# Editing an antibody against a RelE/ParE family toxin

The target is a type II toxin-antitoxin system RelE/ParE family toxin from Flavobacteriales.

Target sequence: MLRNKSKTFSIKLNKLILYNIGLLADHPAIGRKTDVEKIRVKIVRDYLIFYEFSNSELIILSIWDGRREDKK

Starting antibody Fv, numbered sequentially along each chain: VH: EVQLVESGGGLVQPGGSLRLSCAASGFTSDVFMMHWVRQAPGKGLEWVASIQPFNGHTSYADSVKGRFTISADTSKNTAYLQMNSLRAEDTAVYYCARESILYDRSSRTVFLTIAYWGQGTLVTVSS VL: DIQMTQSPSSLSASVGDRVTITCRASQSISNYLAWYQQKPGKAPKLLIYSASNLQSGVPSRFSGSRSGTDFTLTISSLQPEDFATYYCQQQYSSPYTFGQGTKVEIK

Predicted structure:
């Protein structure tokens, strides 16, 4: 999903995302609520991690680049 | 249920200014992009501007850069379009639109797209 | 800027006909394309998101497909309520450009 960048940049970004997924596994309620029940979002720099959780599991649903629009 | 209501349209002379508002109700969040899209009488849809409220990032169509400013007040769940130096070609119905997430159960994936639209507000720029 | 070339600009068809509308992007937009229906005096209505996903409440006669930078909206059996103008929009990067629209009329 995030592999369209240079390999060096993608590796650093992947590490940051994985770190935040680890935080969500330990503290799943820290993400912001969304308009779909049980789906939350964690903001990591300009990326949006959409996920859901239960007492027994954390499911990462998608990761979106918040820079979908061209910044000038 | 998310609802978007535009206001502030009207008749204005060339060179004048107008401020449009888009009030959102129902579930709101600063994560979702807000957009302005306009449609001149008898013409197609034209994207005008977007804002991501959580980081303040904005973008504009070339036809409005330097004249229009999009902003958001997250405490009021409202986006604004400040329109300056108005021209006859800015005459249009202005729609407010917002991103939504859409959950596809079969792929267990969330998609982002522009799903919510207001009813539009008419701006007429004429002598 | 990404240009969206939509064709045809208008068409006439009979109830029950299969209708296809195409959009071509001037560069890759992955699957970040939406299709909208707009009836006179109304706001656009989302039909298809992400090239091929059917929005909730939209009849299954509507479908979307992608081949490279070519995107197609298909109505498998045109119904009287399908008279409208249809727009594609690329949602890959700003400016988030629309196709010029396709007006569908009954013969």
């Amino acid at each position: 999903m995030l592999r369209n960048k240079s390999k060096t940049f993608s590796i650093k970004l992947n590490k940051l995302i994985l770190y935040n997924i680890g935080l969500l596994a330990d503290h799943p309620a820290i993400g912001r609520k969304t308009d779909v029940e049980k789906i939350r979002v964690k903001i990591v720099r300009d990326y949006l991690i959409f996920y859901e959780f239960s007492n027994s599991e954390l499911i990462i649903l998608s990761i979106w680049d918040g820079r979908r629009e061209d910044k000038k | 249920e998310v609802q978007l209501v535009e206001s502030g349209g009207g008749l204005v002379q060339p060179g004048g200014s107008l401020r449009l508002s888009c009030a959102a109700s129902g579930f709101t969040s600063d994560v979702f992009m807000m957009h302005w899209v306009r449609q001149a009488p008898g013409k197609g849809l034209e994207w005008v501007a977007s804002i991501q409220p959580f980081n303040g990032h904005t973008s504009y169509a070339d036809s409005v850069k330097g004249r229009f400013t999009i902003s958001a007040d997250t405490s009021k769940n409202t986006a604004y379009l400040q329109m300056n130096s108005l021209r006859a070609e800015d005459t249009a119905v202005y729609y407010c639109a917002r991103e939504s997430i859409l959950y596809d159960r079969s792929s267990r994936t969330v998609f982002l797209t522009i799903a919510y639209w207001g009813q539009g507000t008419l701006v007429t720029v004429s002598s | 800027d990404i240009q969206m070339t939509q064709s045809p600009s208008s068409l006439s068809a009979s109830v029950g006909d299969r209708v296809t509308i195409t959009c071509r992007a001037s560069q890759s937009i992955s699957n970040y394309l939406a299709w909208y229906q707009q009836k006179p005096g109304k706001a656009p209505k989302l039909l298809i998101y992400s090239a091929s996903n059917l929005q909730s409440g939209v009849p299954s006669r509507f479908s979307g497909s992608r081949s490279g930078t070519d995107f197609t909206l298909t109505i498998s059996s045109l119904q009287p309520e399908d008279f409208a103008t249809y727009y594609c929009q690329q949602q890959y990067s700003s400016p988030y450009t629309f196709g010029q629209g396709t007006k569908v009329e009954i013969k």

Every structure and binding effect here is a computer prediction, not a measurement.

## Around the target's C-terminal loop and central strands

What happens with heavy S50R/light S93E, when heavy S50 has no steady contact and light S93 only grazes target R68 and E69? The modelled interaction stays about the same, so the starting antibody remains the working design. Heavy R50 hydrogen-bonds to the backbone of target G66 and R67 but brings positive charge near R68, which may cancel the benefit.

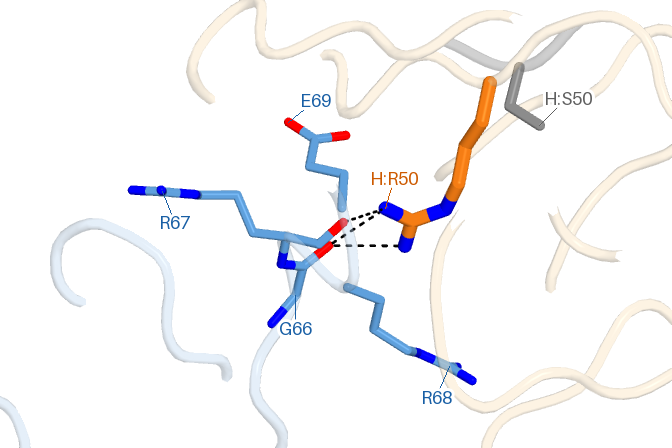
Heavy S50R near target G66 to E69, with old side chain gray, new orange and target residues blue. Throughout, dashed lines are the polar contacts of just the one model drawn; some don't hold up in repeat predictions, and the text doesn't count them.

Heavy L112 packs against target F50 and W64, while light Y96 rests on R68 and hydrogen-bonds to the R68 and E69 backbone. What does heavy L112V/light Y96R do? Predicted binding hardly moves, and neither edit is kept. Valine reaches both aromatic rings, so a smaller aliphatic group seems sufficient. Light R96 loses the tyrosine's contacts and sits near like-charged R68, with surprisingly little overall effect.

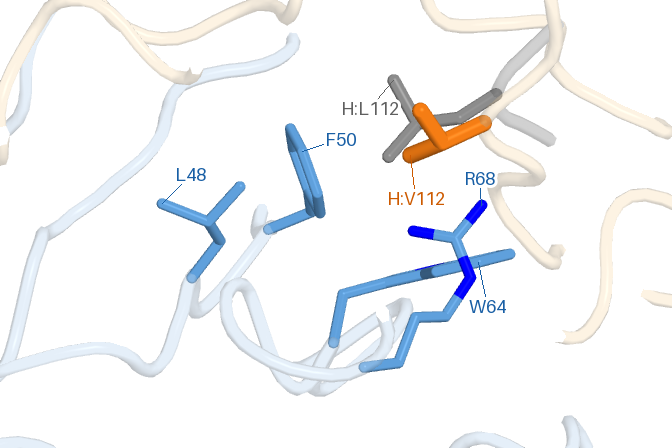
Heavy L112V with target L48, F50, W64 and R68.

How about heavy Q52N/I101P, where Q52 brushes target G66, R68 and E69, and I101 packs on T34, V36, I39 and F50? The model sees little difference, and the working design stands. Heavy N52 hydrogen-bonds to target E69 and the G66 backbone, while proline retains only V36 and F50. Polar gains may offset lost packing.

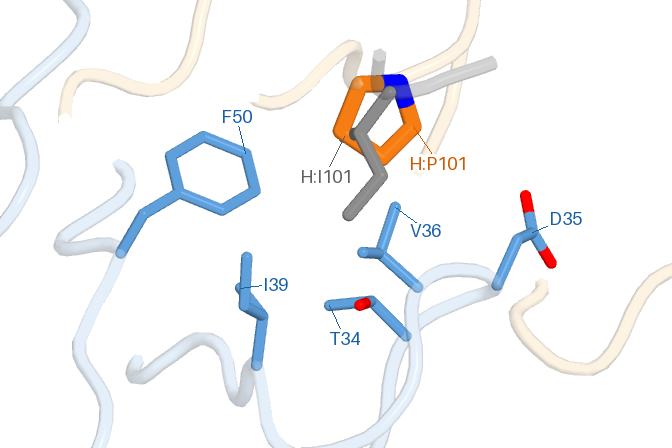
Heavy I101P with target T34, D35, V36, I39 and F50.

## The target's D35 loop and the neighbouring hydrophobic face

Heavy F32 lies just within reach of target D35, and heavy L102 has no steady partner. What comes of heavy F32Y/L102Y? The pair is predicted to strengthen binding, and both edits enter the working design. Heavy Y32 packs on target D35 and hydrogen-bonds to it, as a hydroxyl allows. Elsewhere, heavy F54 gains target G66 and heavy H57 bonds to E69. The hydroxyl is a plausible cause, though heavy Y102, still without steady contact, could act indirectly.

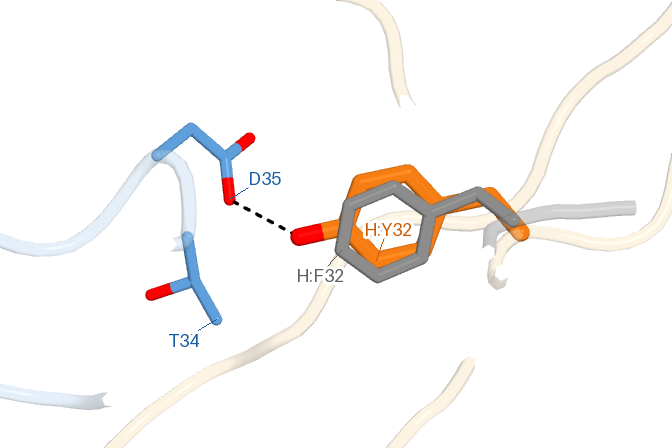
Heavy F32Y beside target T34 and D35.

What if the edits are heavy F27R/I101Y, replacing a ring on target T34 and D35 and the isoleucine on T34, V36, I39 and F50? This design is far less likely to bind, by the model, and is dropped. No reliable pose emerges. Tyrosine may be too bulky where isoleucine and proline fit, but the arginine could also be responsible.

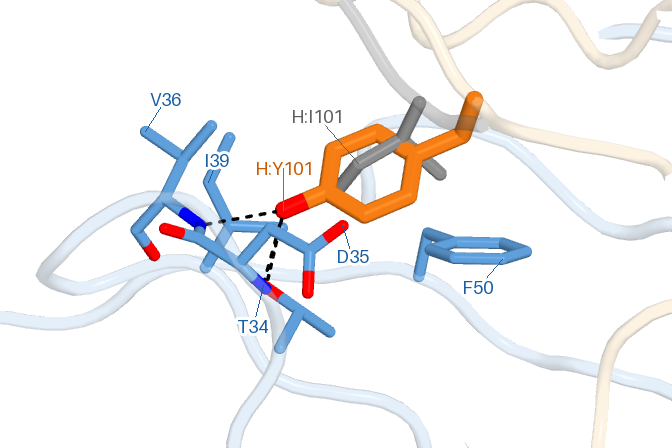
Heavy I101Y with target T34, D35, V36, I39 and F50.

Heavy Y103 lies against target I39 and L61, and heavy L112 against F50 and W64. How does heavy Y103F/L112H fare? It is expected to hurt, and is set aside. Phenylalanine keeps both partners, but histidine loses F50, and heavy V110 slips off I39. A polar ring probably suits this hydrophobic patch poorly, although the missing hydroxyl may count too.

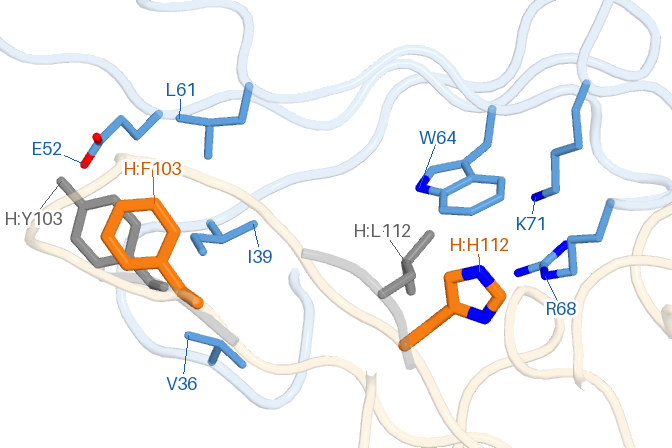
Heavy Y103F/L112H with target residues including I39, L61 and W64.

And heavy Y32R/L112F, which replaces the tyrosine bonded to target D35 and the leucine on F50 and W64? The modelled interaction gets much weaker, so both edits are discarded. Heavy R32 forms a salt bridge with target D35, and heavy F112 touches F50, W64 and R68. Yet heavy F27 leaves target T34 and D35, and heavy H57 loses its bond to E69. The larger side chains may disturb the fit despite their attractive local contacts.

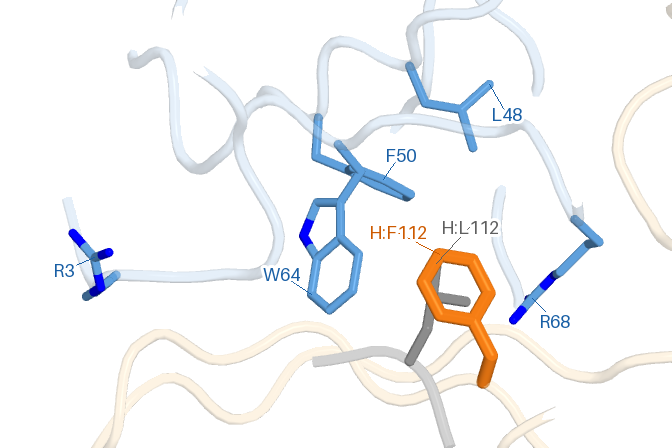
Heavy L112F with target residues including F50, W64 and R68.

What follows from heavy Y32H/Q52W, given that Y32 holds target D35 and Q52 only skims G66 and R68? Predicted binding weakens sharply, and the pair is rejected. The model cannot place the antibody with confidence. Histidine might fall short of D35, or tryptophan might crowd the G66 loop.

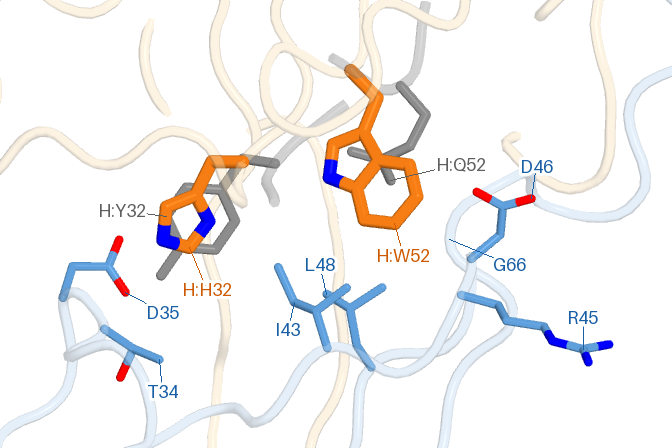
Heavy Y32H/Q52W with target residues including D35 and G66.

Heavy I101 covers target T34, V36, I39 and F50, while heavy V110 packs on I39, F50 and L61 and makes a backbone hydrogen bond to W64. Where does heavy I101E/V110Y lead? It is expected to hurt badly, and goes no further. Again there is no dependable pose. Burying a carboxylate among hydrophobic residues is usually costly, and tyrosine may overfill the valine's space.

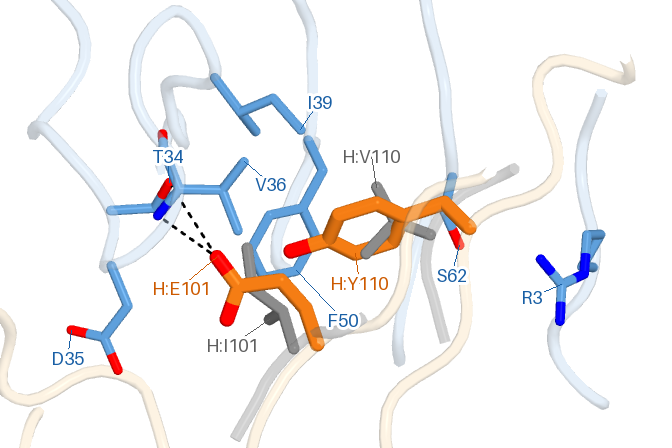
Heavy I101E/V110Y with target residues including V36, I39, F50 and S62.

## The target's I43 and L48 patch and the interface edges

What about heavy M33W/Q52H, with M33 resting on target R68 and Q52 lightly touching G66 and R68? Binding becomes less likely, by the model, so the working design is unchanged. Tryptophan packs on target G66 and R67 and bonds to the G66 backbone, while histidine only grazes I43 and L48. Heavy V31 and F54 both lose target L48, suggesting that the new contacts come at the expense of hydrophobic packing.

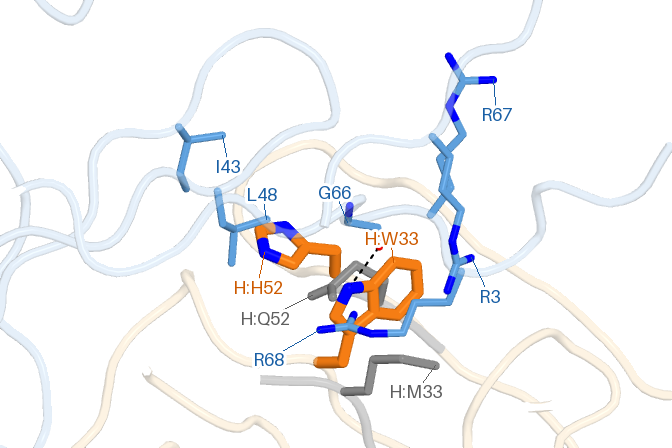
Heavy M33W/Q52H with target residues including I43, L48, G66 and R67.

Heavy T58 has no steady contact, and heavy R108 skirts target E52, I59 and L61. Does heavy T58M/R108V matter? Hardly, in the prediction, and it is not adopted. Methionine brushes target E69 and valine brushes I59 and L61, so both positions appear peripheral.

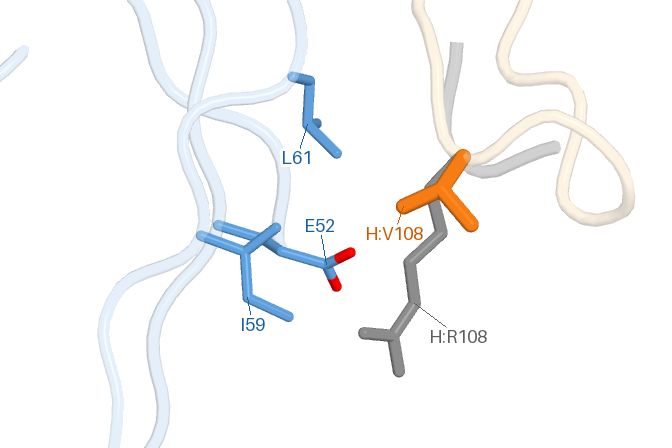
Heavy R108V near target E52, I59 and L61.

Heavy F54 spans target I43, D46, L48 and G66, whereas light S30 has no stable partner. What is the effect of heavy F54N/light S30T? The modelled interaction gets weaker, and the edits are left behind. Asparagine retains only I43, and heavy H57 loses target E69. Since light T30 also makes no steady contact, losing the broad ring is the likelier cause.

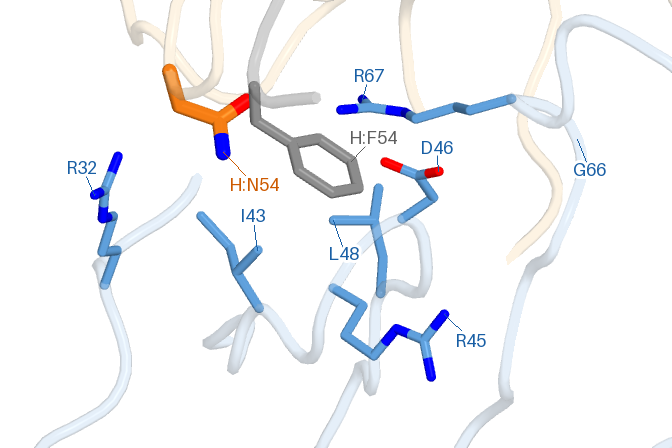
Heavy F54N with target residues including I43, D46, L48 and G66.

How does heavy F54I/R108K compare, changing that same ring and the arginine near target E52, I59 and L61? It is predicted to weaken binding and is not kept. Isoleucine touches target R32 and I43 but misses D46, L48 and G66, while lysine just reaches L61. Heavy Y32 also loses its bond to target D35. Hydrophobicity alone seems unable to replace phenylalanine's shape.

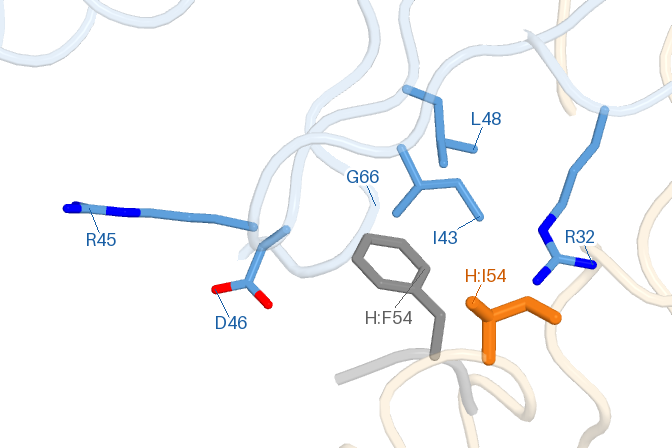
Heavy F54I with target residues including R32, I43 and L48.

## Around target I39, E52 and the G66 loop

Heavy F27 sits on target T34 and D35, and heavy Y103 on I39 and L61. What does heavy F27S/Y103R bring? This design is more likely to bind, by the model, and becomes the working design. Arginine keeps I39 and adds a salt bridge to target E52, while serine scarcely touches D35. Heavy Y32 now bonds to the D35 backbone, heavy H57 leaves E69, and light Y32 gains K71. Arginine's long stem and charged tip plausibly suit a hydrophobic surface with an acidic edge, though neither edit is tested alone.

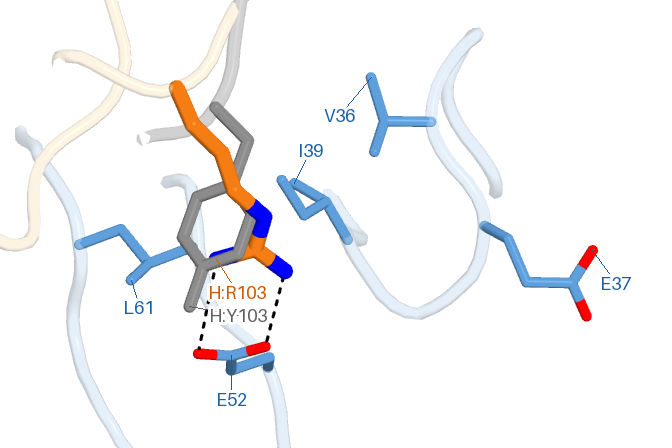
Heavy Y103R with target V36, E37, I39, E52 and L61.

What happens under heavy H57D/R103H, when H57 packs on target R67 and R103 engages I39 and E52? The modelled interaction gets far weaker, and the working design stays. Aspartate still packs on R67, and histidine touches I39 and L61, but the E52 salt bridge disappears. So do heavy F111's packing on target W64 and light Y92's backbone bond to K71. Losing the bridge probably contributes, though the aspartate may share the cost.

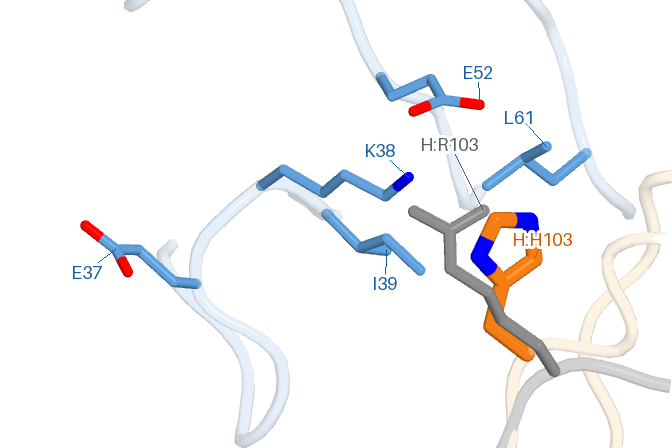
Heavy R103H with target E37, K38, I39, E52 and L61.

Heavy F54 covers target I43, D46, L48 and G66, and light Y32 lies against W64 and K71. How does heavy F54H/light Y32I turn out? It is predicted to weaken binding greatly, and is dropped. The pose shifts, histidine keeps only I43, and isoleucine keeps only W64. Heavy Q52 and N55 lose their bonds to target G66 and D46. The smaller side chains probably leave too little packing to hold the pose.

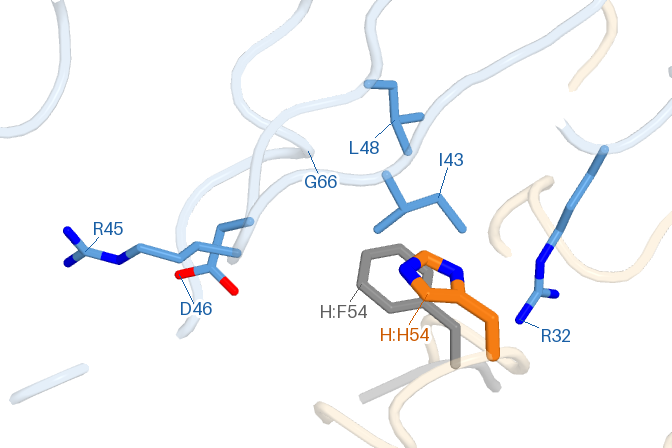
Heavy F54H with target residues including I43, D46, L48 and G66.

## What the target wants from a binder

The best design overall carries heavy F27S/F32Y/L102Y/Y103R. By the model it is far more likely to bind than the starting antibody, although its interface is predicted with only moderate confidence.

Its sequence is: VH: EVQLVESGGGLVQPGGSLRLSCAASGSTSDVYMMHWVRQAPGKGLEWVASIQPFNGHTSYADSVKGRFTISADTSKNTAYLQMNSLRAEDTAVYYCARESIYRDRSSRTVFLTIAYWGQGTLVTVSS VL: DIQMTQSPSSLSASVGDRVTITCRASQSISNYLAWYQQKPGKAPKLLIYSASNLQSGVPSRFSGSRSGTDFTLTISSLQPEDFATYYCQQQYSSPYTFGQGTKVEIK

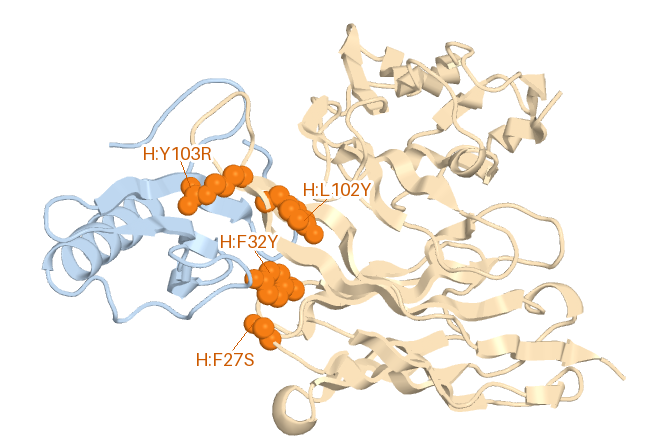
The whole final complex, with the target pale blue, the binder pale orange and side chains that differ from the start as orange spheres.

The predictions favor compact nonpolar side chains at heavy 101, 110 and 112, covering target V36, F50, L61 and W64, with backbone bonds from heavy V110 to S62 and W64. They favor phenylalanine at heavy 54 over target I43 and L48, and light Y32 against W64 and K71.

Around this packing, they favor tyrosine at heavy 32 for target D35 and arginine at heavy 103 for I39 and E52. Heavy D30, R98 and E99, never edited, supply salt bridges to target R32, D35 and R68, respectively.

Because edits come in pairs, the cautions are inferences. The predictions argue against bulky rings or polar groups at heavy 101, 110 and 112, larger rings at heavy 33 and 52, and smaller replacements for heavy F54. A new hydrogen bond or salt bridge seems to offer little when established packing is lost.